The target was a DUF2262 domain-containing protein from Negativicoccus succinicivorans. Its binding site combined β-strands bearing both nonpolar and polar side chains with neighboring helical and loop residues.

Target sequence: MNWSYVEPGFITEKVLAGRPVLLTVEPFTEAEADAAQAYADEIWNWLVANRSHIDDIAPAIVSLKNAHWLEVNEEPATVEEILPQLQNVAAVYAQKNEGILIYYDVGDMFAGNSVVIMLSPEFQFRGIQIM

The starting design was an 80-residue minibinder: MRLRIIEQTIRMPKFLLDMFLRLIYGNKKAELLDVKVERDGDDATVTVTFLVDTEDEEAEKEFLNLARNLIIVFPEDINQ

Predicted structure:
């Protein structure tokens, strides 16, 4: 695993279902690489074990799309259309003791932006944002 | 030219504040008049004020894109 220290944290590339995922964890000093690795492993293990967590959130993501992210003449999206797109995790950013962001690459469904799921440090859902 | 002053208040978890401020200050099309940040526990509230030319189609489009990026759907909005 190729770890890079970029103050104030560590960055590595992981693979999920054959796709690269950028994983960033902070804050850590450069000397705290073992602790950063342990934290990153905890987050990654959760993500691998809980890939389906997004299924329960998908209806709200569709509602957000249809309320605010439809282009001119675009038909409303359905859960069936969005679920395959929500399989593509592009990045995970975690701030120790504060929270976790999971970035989903959804193509052009949100004008080229990602769906971002916010989790607590205990992996509880805290919100959806498009960015 | 038809200038409008638009004020928007957004509540967010505090650890996202820096990312939100980068979105707000990175906007190039709408003139940013004011940013007010209030911190309360684990939350922050950001009030932003923009001057938008509603007859400049690109400026209005960029503002609308910014406005919808700032929307957060909270758990309480889902499980009512």
């Amino acid at each position: 695993m190729n770890w890079s220290y970029v103050e104030p944290g560590f960055i590595t590339e992981k693979v999920l279902a054959g796709r690269p995922v950028l994983l960033t964890v902070e804050p850590f000093t450069e000397a705290e690489a073992d602790a950063a690795q342990a934290y990153a492993d905890e987050i990654w293990n959760w993500l691998v074990a809980n890939r389906s967590h997004i299924d329960d959130i998908a209806p709200a993501i569709v509602s957000l799309k249809n309320a605010h992210w439809l282009e001119v003449n675009e038909e409303p999206a359905t859960v069936e259309e969005i679920l395959p797109q929500l399989q593509n995790v592009a990045a995970v950013y975690a701030q120790k003791n504060e929270g976790i962001l999971i970035y989903y690459d959804v193509g052009d469904m949100f004008a080229g932006n990602s769906v971002v799921i916010m989790l607590s440090p205990e992996f509880q859902f805290r919100g959806i944002q498009i960015m | 030219m038809r200038l409008r002053i638009i004020e928007q208040t957004i509540r967010m978890p505090k650890f996202l504040l820096d990312m939100f401020l980068r979105l707000i200050y990175g906007n190039k099309k709408a003139e940013l008049l004011d940013v007010k940040v209030e911190r309360d526990g684990d939350d922050a509230t950001v009030t932003v004020t923009f001057l938008v030319d509603t007859e400049d189609e690109e400026a209005e489009k960029e503002f609308l894109n910014l406005a919808r990026n700032l929307i957060i759907v909270f758990p309480e909005d889902i499980n009512q």

All structures and binding outcomes described here were computed, and none was measured. Each round mutated the best design so far, called the template.

Round 1 tested Met19→Leu in the binder's first helix, where methionine lay against target Leu101 and Met131. The variant ranked about the same, and the template was kept. Leucine only grazed target Tyr93 and Leu101, suggesting that methionine's closer packing contributed little in this design.

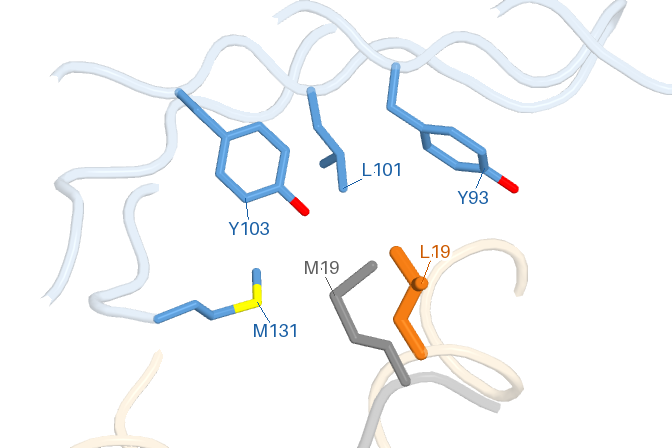
Met19→Leu, with the old side chain in gray, the new one in orange, and target Tyr93, Leu101, Tyr103 and Met131 in blue. The close-ups each come from a single predicted structure, whose polar contacts are dashed; the discussion ignores those that don't recur across predictions.

Round 2 introduced Leu16→Met/Asn69→Ser. Leu16 in the first helix contacted target Leu101 and Met118, while Asn69 in the second touched target Trp69 and hydrogen-bonded to Gln129 and the Ile130 backbone. The pair ranked better and became the template. Met16 kept the same partners, and Ser69 retained only its backbone hydrogen bond to Gln129. These contacts did not explain the gain, and neither mutation was tested alone.

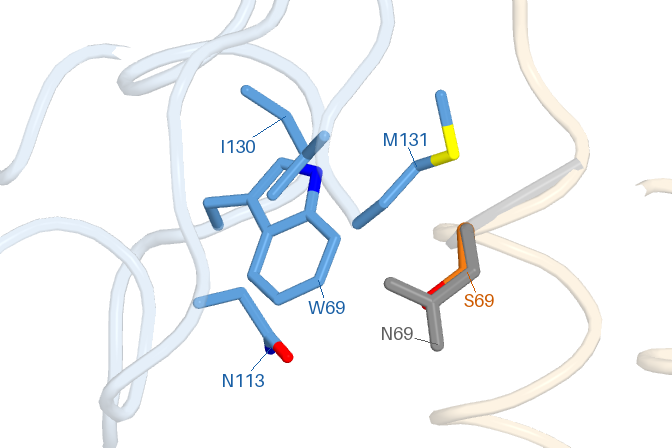
Asn69→Ser beside target Trp69, Asn113, Ile130 and Met131.

Round 3 combined Arg39→Tyr/Arg68→Lys. Arg39 in the second strand had no stable target contact, whereas Arg68 in the second helix packed against target His68 and Trp69, hydrogen-bonded to the His68 backbone and formed a salt bridge with Glu71. The combination was computed to be unfavorable. Tyr39 made no lasting contact, and Lys68 kept only the Trp69 packing. The lost polar contacts may have mattered, although the two mutations' effects were not separated here.

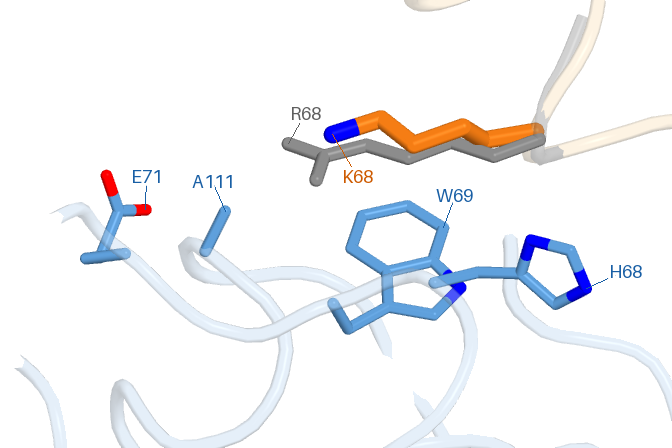
Arg68→Lys with target His68, Trp69, Glu71 and Ala111.

In round 4, Pro75→Leu replaced a third-helix residue that rested on target Phe125 and Arg126. The variant ranked far worse. It could not be placed reliably on the target, so its contacts were unknown. Proline's compact ring restricts the backbone and may have shaped the start of this helix to fit the site.

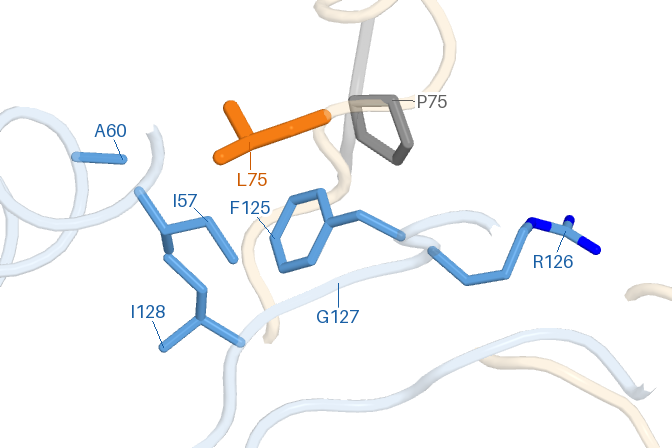
Pro75→Leu near target Ala60, Phe125, Arg126 and Ile128.

Round 5 made Leu23→Arg at a first-helix position with no consistent target contact. This design was predicted to bind more tightly and was carried forward. Arg23 brushed target Gln129, Ile130 and Met131, and binder Leu70 gained a backbone hydrogen bond to Gln129. A long side chain with a charged tip plausibly suited the interface rim, where it could reach the target while staying hydrated.

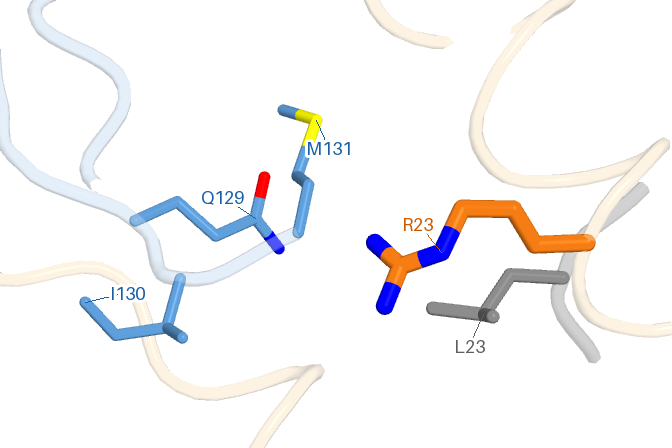
Leu23→Arg alongside target Gln129, Ile130 and Met131.

Round 6 examined Phe15→Arg in the first helix, where the aromatic ring lay over target Glu98, Gly99 and Leu101. The mutant came out far behind in the prediction, with no dependable binding arrangement. Because glycine has no side chain, Gly99 probably offered a flat surface that a ring covered better than a flexible, charged group could.

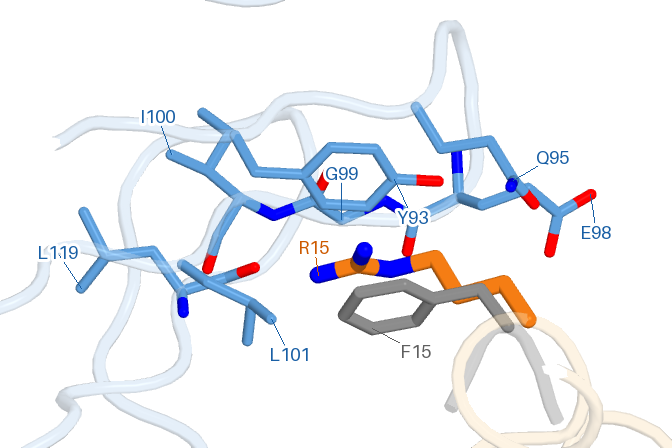
Phe15→Arg overlaid on the earlier design's pose, near target Glu98, Gly99 and Leu101.

Round 7 applied Arg68→Lys alone, replacing the arginine that engaged target His68, Trp69 and Glu71. The mutation was expected to reduce affinity and was not retained. Lysine preserved the packing and the hydrogen bond to the His68 backbone but lost the Glu71 salt bridge. In this template, arginine's longer reach appeared to be useful.

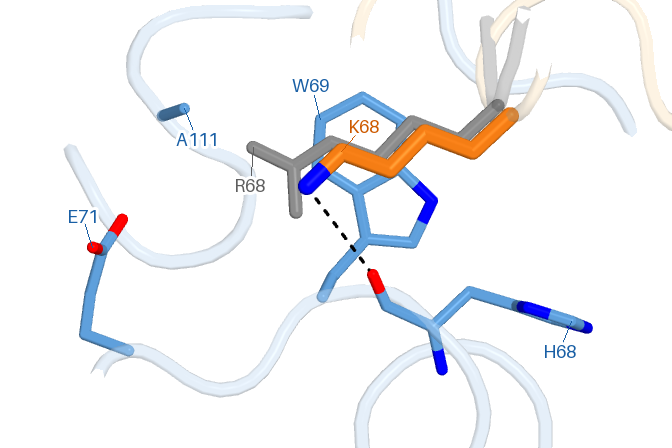
Arg68→Lys next to target His68, Trp69 and Glu71.

Round 8 paired Met19→Trp/Asn65→Met. Met19 then contacted target Tyr93, Leu101 and Met131, and Asn65 in the second helix only skimmed target Trp69. The variant ranked worse. Met65 packed against Trp69, but Trp19 exchanged Tyr93 and Leu101 for Gln129, and binder Leu70 lost its hydrogen bond to that glutamine. The bulky indole may have fitted poorly, though either mutation could have been responsible.

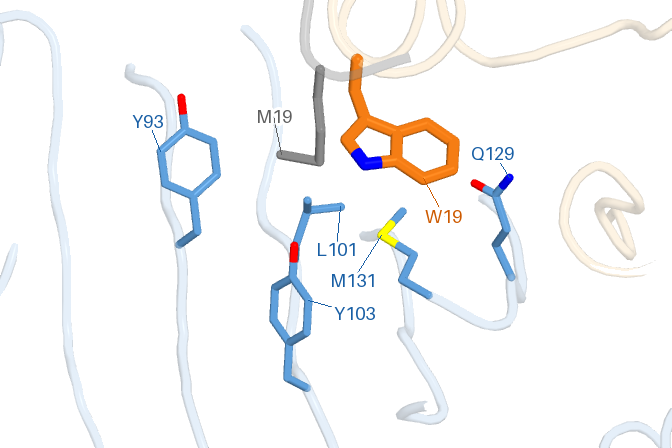
Met19→Trp among target Tyr93, Leu101, Gln129 and Met131.

In round 9, Ile71→Phe altered a binder loop residue that leaned on target His68. Predicted binding was far weaker. Phe71 touched both Leu64 and His68, and binder Asn65 gained contacts with target Trp69 and Asn113, while the hydrogen bond from binder Leu70 to target Gln129 disappeared. The contacts did not readily explain so large a penalty, but the larger ring may have displaced the loop.

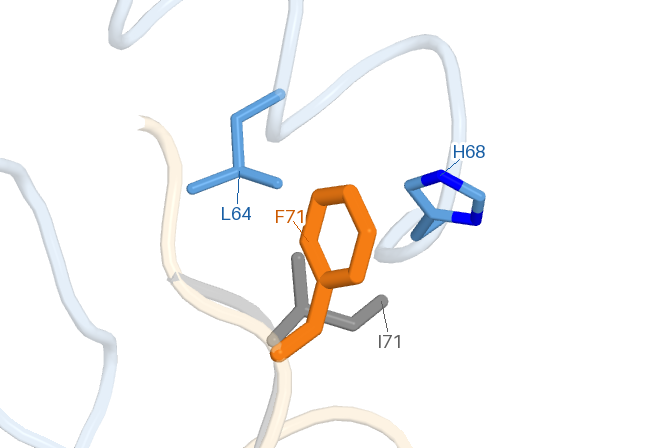
Ile71→Phe with target Leu64 and His68.

Round 10 tested Phe15→Asp/Ile78→Tyr. Phe15 covered target Glu98, Gly99 and Leu101, and Ile78 in the third helix met target Ala60 and Phe125. The pair was computed to be highly unfavorable and gave no reliable bound structure. Aspartate would remove nonpolar surface and bring a negative charge near Glu98, while tyrosine might crowd the other patch; their separate contributions were unknown.

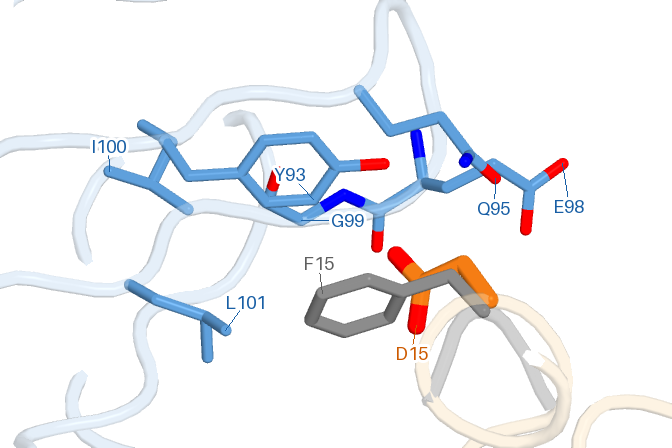
Phe15→Asp superimposed on the earlier design's pose, with target Glu98, Gly99 and Leu101.

Round 11 introduced Phe20→Asn in the first helix, where phenylalanine had no persistent partner on the target. The variant ranked far better and became the template. Asn20 hydrogen-bonded to target Gln129, and binder Met16 and Arg23 both packed against target Met131, although binder Leu70 lost its bond to Gln129. The likely benefit was the exchange of an unengaged hydrophobic ring for a small amide able to pair with glutamine.

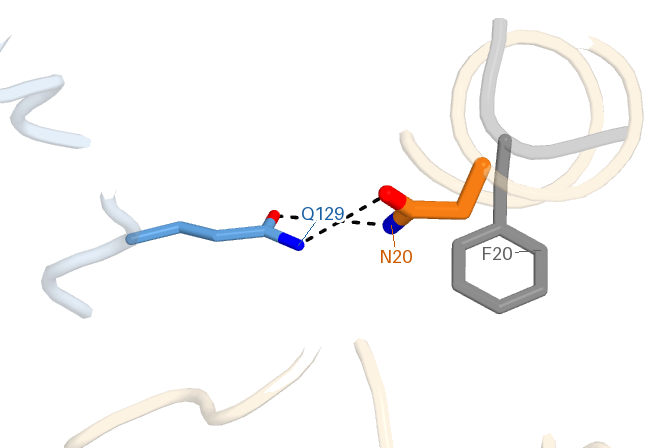
Phe20→Asn beside target Gln129.

In round 12, Phe74→Leu changed a loop residue in marginal contact with target Arg126 and Gly127. It came out ahead in the prediction and was adopted. Leu74 lightly touched the same residues and Phe125, while binder Met16 lost its packing against target Met131. These small shifts gave no clear explanation, though a smaller side chain may have been easier for the loop to accommodate.

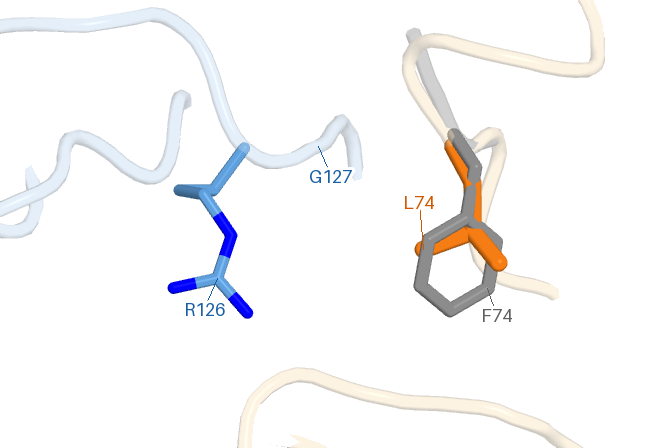
Phe74→Leu near target Arg126 and Gly127.

Round 13 combined Phe15→Arg/Ile71→Thr, replacing the ring over target Glu98, Gly99 and Leu101 and the isoleucine against target His68. The design was predicted to bind far more weakly. Arg15 kept the ring's partners and added hydrogen bonds to target Gln95 and the Gly99 backbone, but Thr71 made only glancing contacts. Binder Met19 and Arg23 also lost their packing against target Leu101 and Met131, respectively. The new polar bonds apparently did not offset poorer nonpolar packing. Round 6 suggested that Arg15 alone could account for the drop, leaving the effect of Thr71 uncertain.

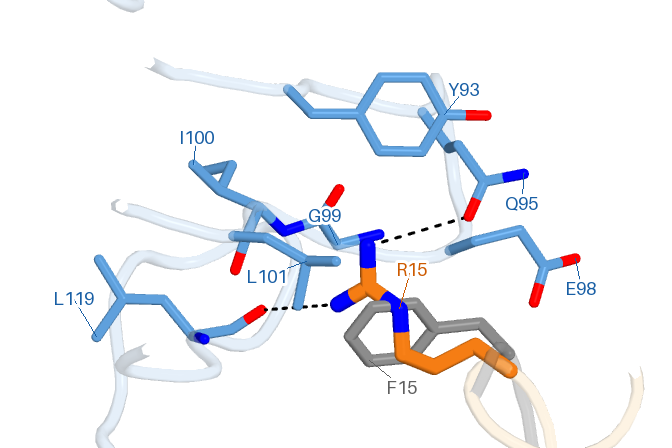
Phe15→Arg with target Gln95, Glu98, Gly99 and Leu101.

Round 14 made Ile72→Val at a loop position seated against target Met118 and Gln129. The ranking was essentially unchanged, so isoleucine stayed. Valine held both contacts, although binder Arg23 no longer packed against target Met131. The smaller β-branched side chain seemed sufficient here.

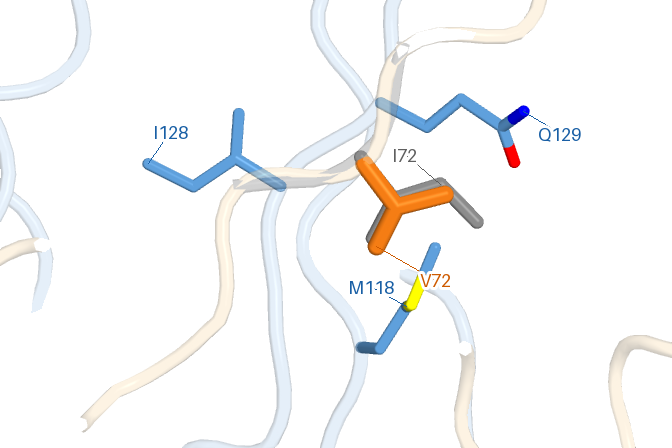
Ile72→Val alongside target Met118, Ile128 and Gln129.

Round 15 examined Glu60→Tyr at a second-helix position without sustained target contact. The mutation was computed to be roughly neutral and was not kept. Tyrosine did not engage the target either, consistent with a position outside the interface.

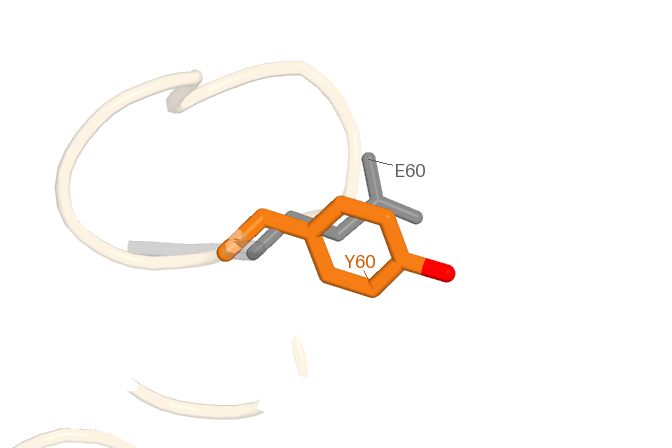
Glu60→Tyr, with no target residue near enough to be drawn.

In round 16, Ile78→Leu replaced the side chain lying against target Ala60 and Phe125. The variant came out about level in the prediction, and the template stood. Leucine kept only the Phe125 contact, suggesting that this position tolerated a different aliphatic shape.

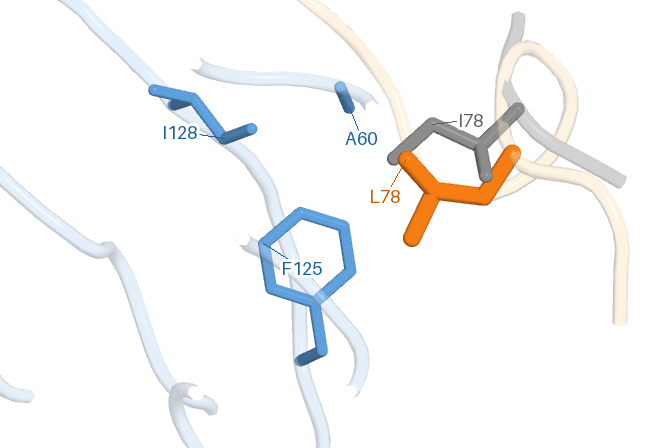
Ile78→Leu near target Ala60, Phe125 and Ile128.

Round 17 applied Arg68→Lys to the updated template, in which arginine still engaged target His68, Trp69 and Glu71. The variant ranked about the same, and arginine was retained. Lysine packed against His68 and Trp69 without the hydrogen bond or the salt bridge. Set against round 7, this implied that the value of arginine's polar contacts depended on the rest of the binder, for reasons the contacts did not reveal.

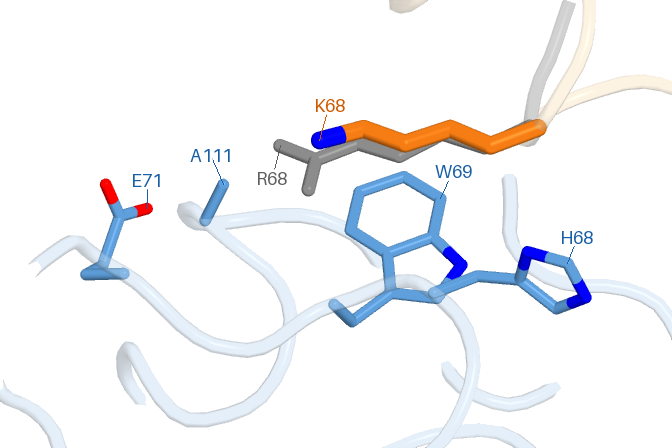
Arg68→Lys amid target His68, Trp69, Glu71 and Ala111.

The best design overall was the template from round 12, carrying Leu16→Met/Phe20→Asn/Leu23→Arg/Asn69→Ser/Phe74→Leu. It ranked far better than the starting design, and its interface was predicted with confidence.

Final sequence: MRLRIIEQTIRMPKFMLDMNLRRIYGNKKAELLDVKVERDGDDATVTVTFLVDTEDEEAEKEFLNLARSLIIVLPEDINQ

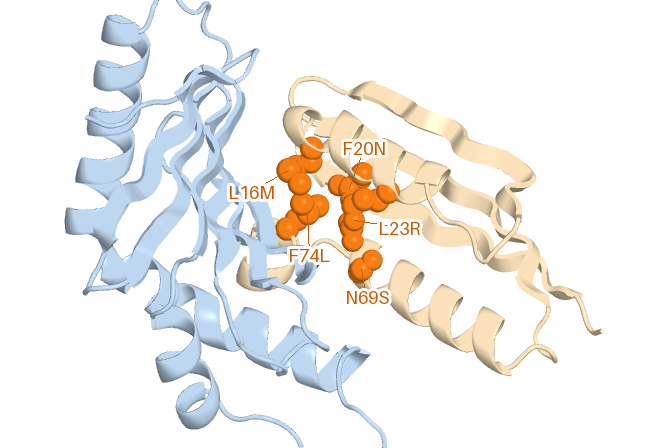
The whole final complex, with the target in pale blue, the binder in pale orange and side chains that differ from the start as orange spheres.

Taken together, the predictions favored a binder with closely fitted nonpolar contacts and polar residues around target Gln129. In the first helix, this meant an aromatic Phe15 over target Gly99 and Leu101, supported by medium-sized nonpolar side chains at positions 16 and 19. It also meant a small amide at position 20 to hydrogen-bond with Gln129 and an arginine at 23 reaching target Met131, each in place of an unengaged hydrophobic residue.

Further along the binder, the predictions favored isoleucine at 71 against target His68, isoleucine or valine at 72, leucine over phenylalanine at 74, proline at 75, and isoleucine or leucine at 78 against target Phe125. Arginine at 68, facing target His68, Trp69 and Glu71, was the safer choice, since lysine at best matched it. In the final model, binder Ser69, Leu70 and Val73 made backbone hydrogen bonds to the target strand bearing Ile128 and Gln129, and binder Pro13, Asp42 and Asp43 engaged target Arg126, although the contributions of these contacts were not isolated.

The predictions disfavored charge at position 15, an aromatic ring at 71 and leucine in place of Pro75, with weaker evidence against large aromatics at 19 and 78, which appeared only in double mutants. Additional contacts alone did not ensure a better rank; the size and polarity of each side chain appeared to matter more.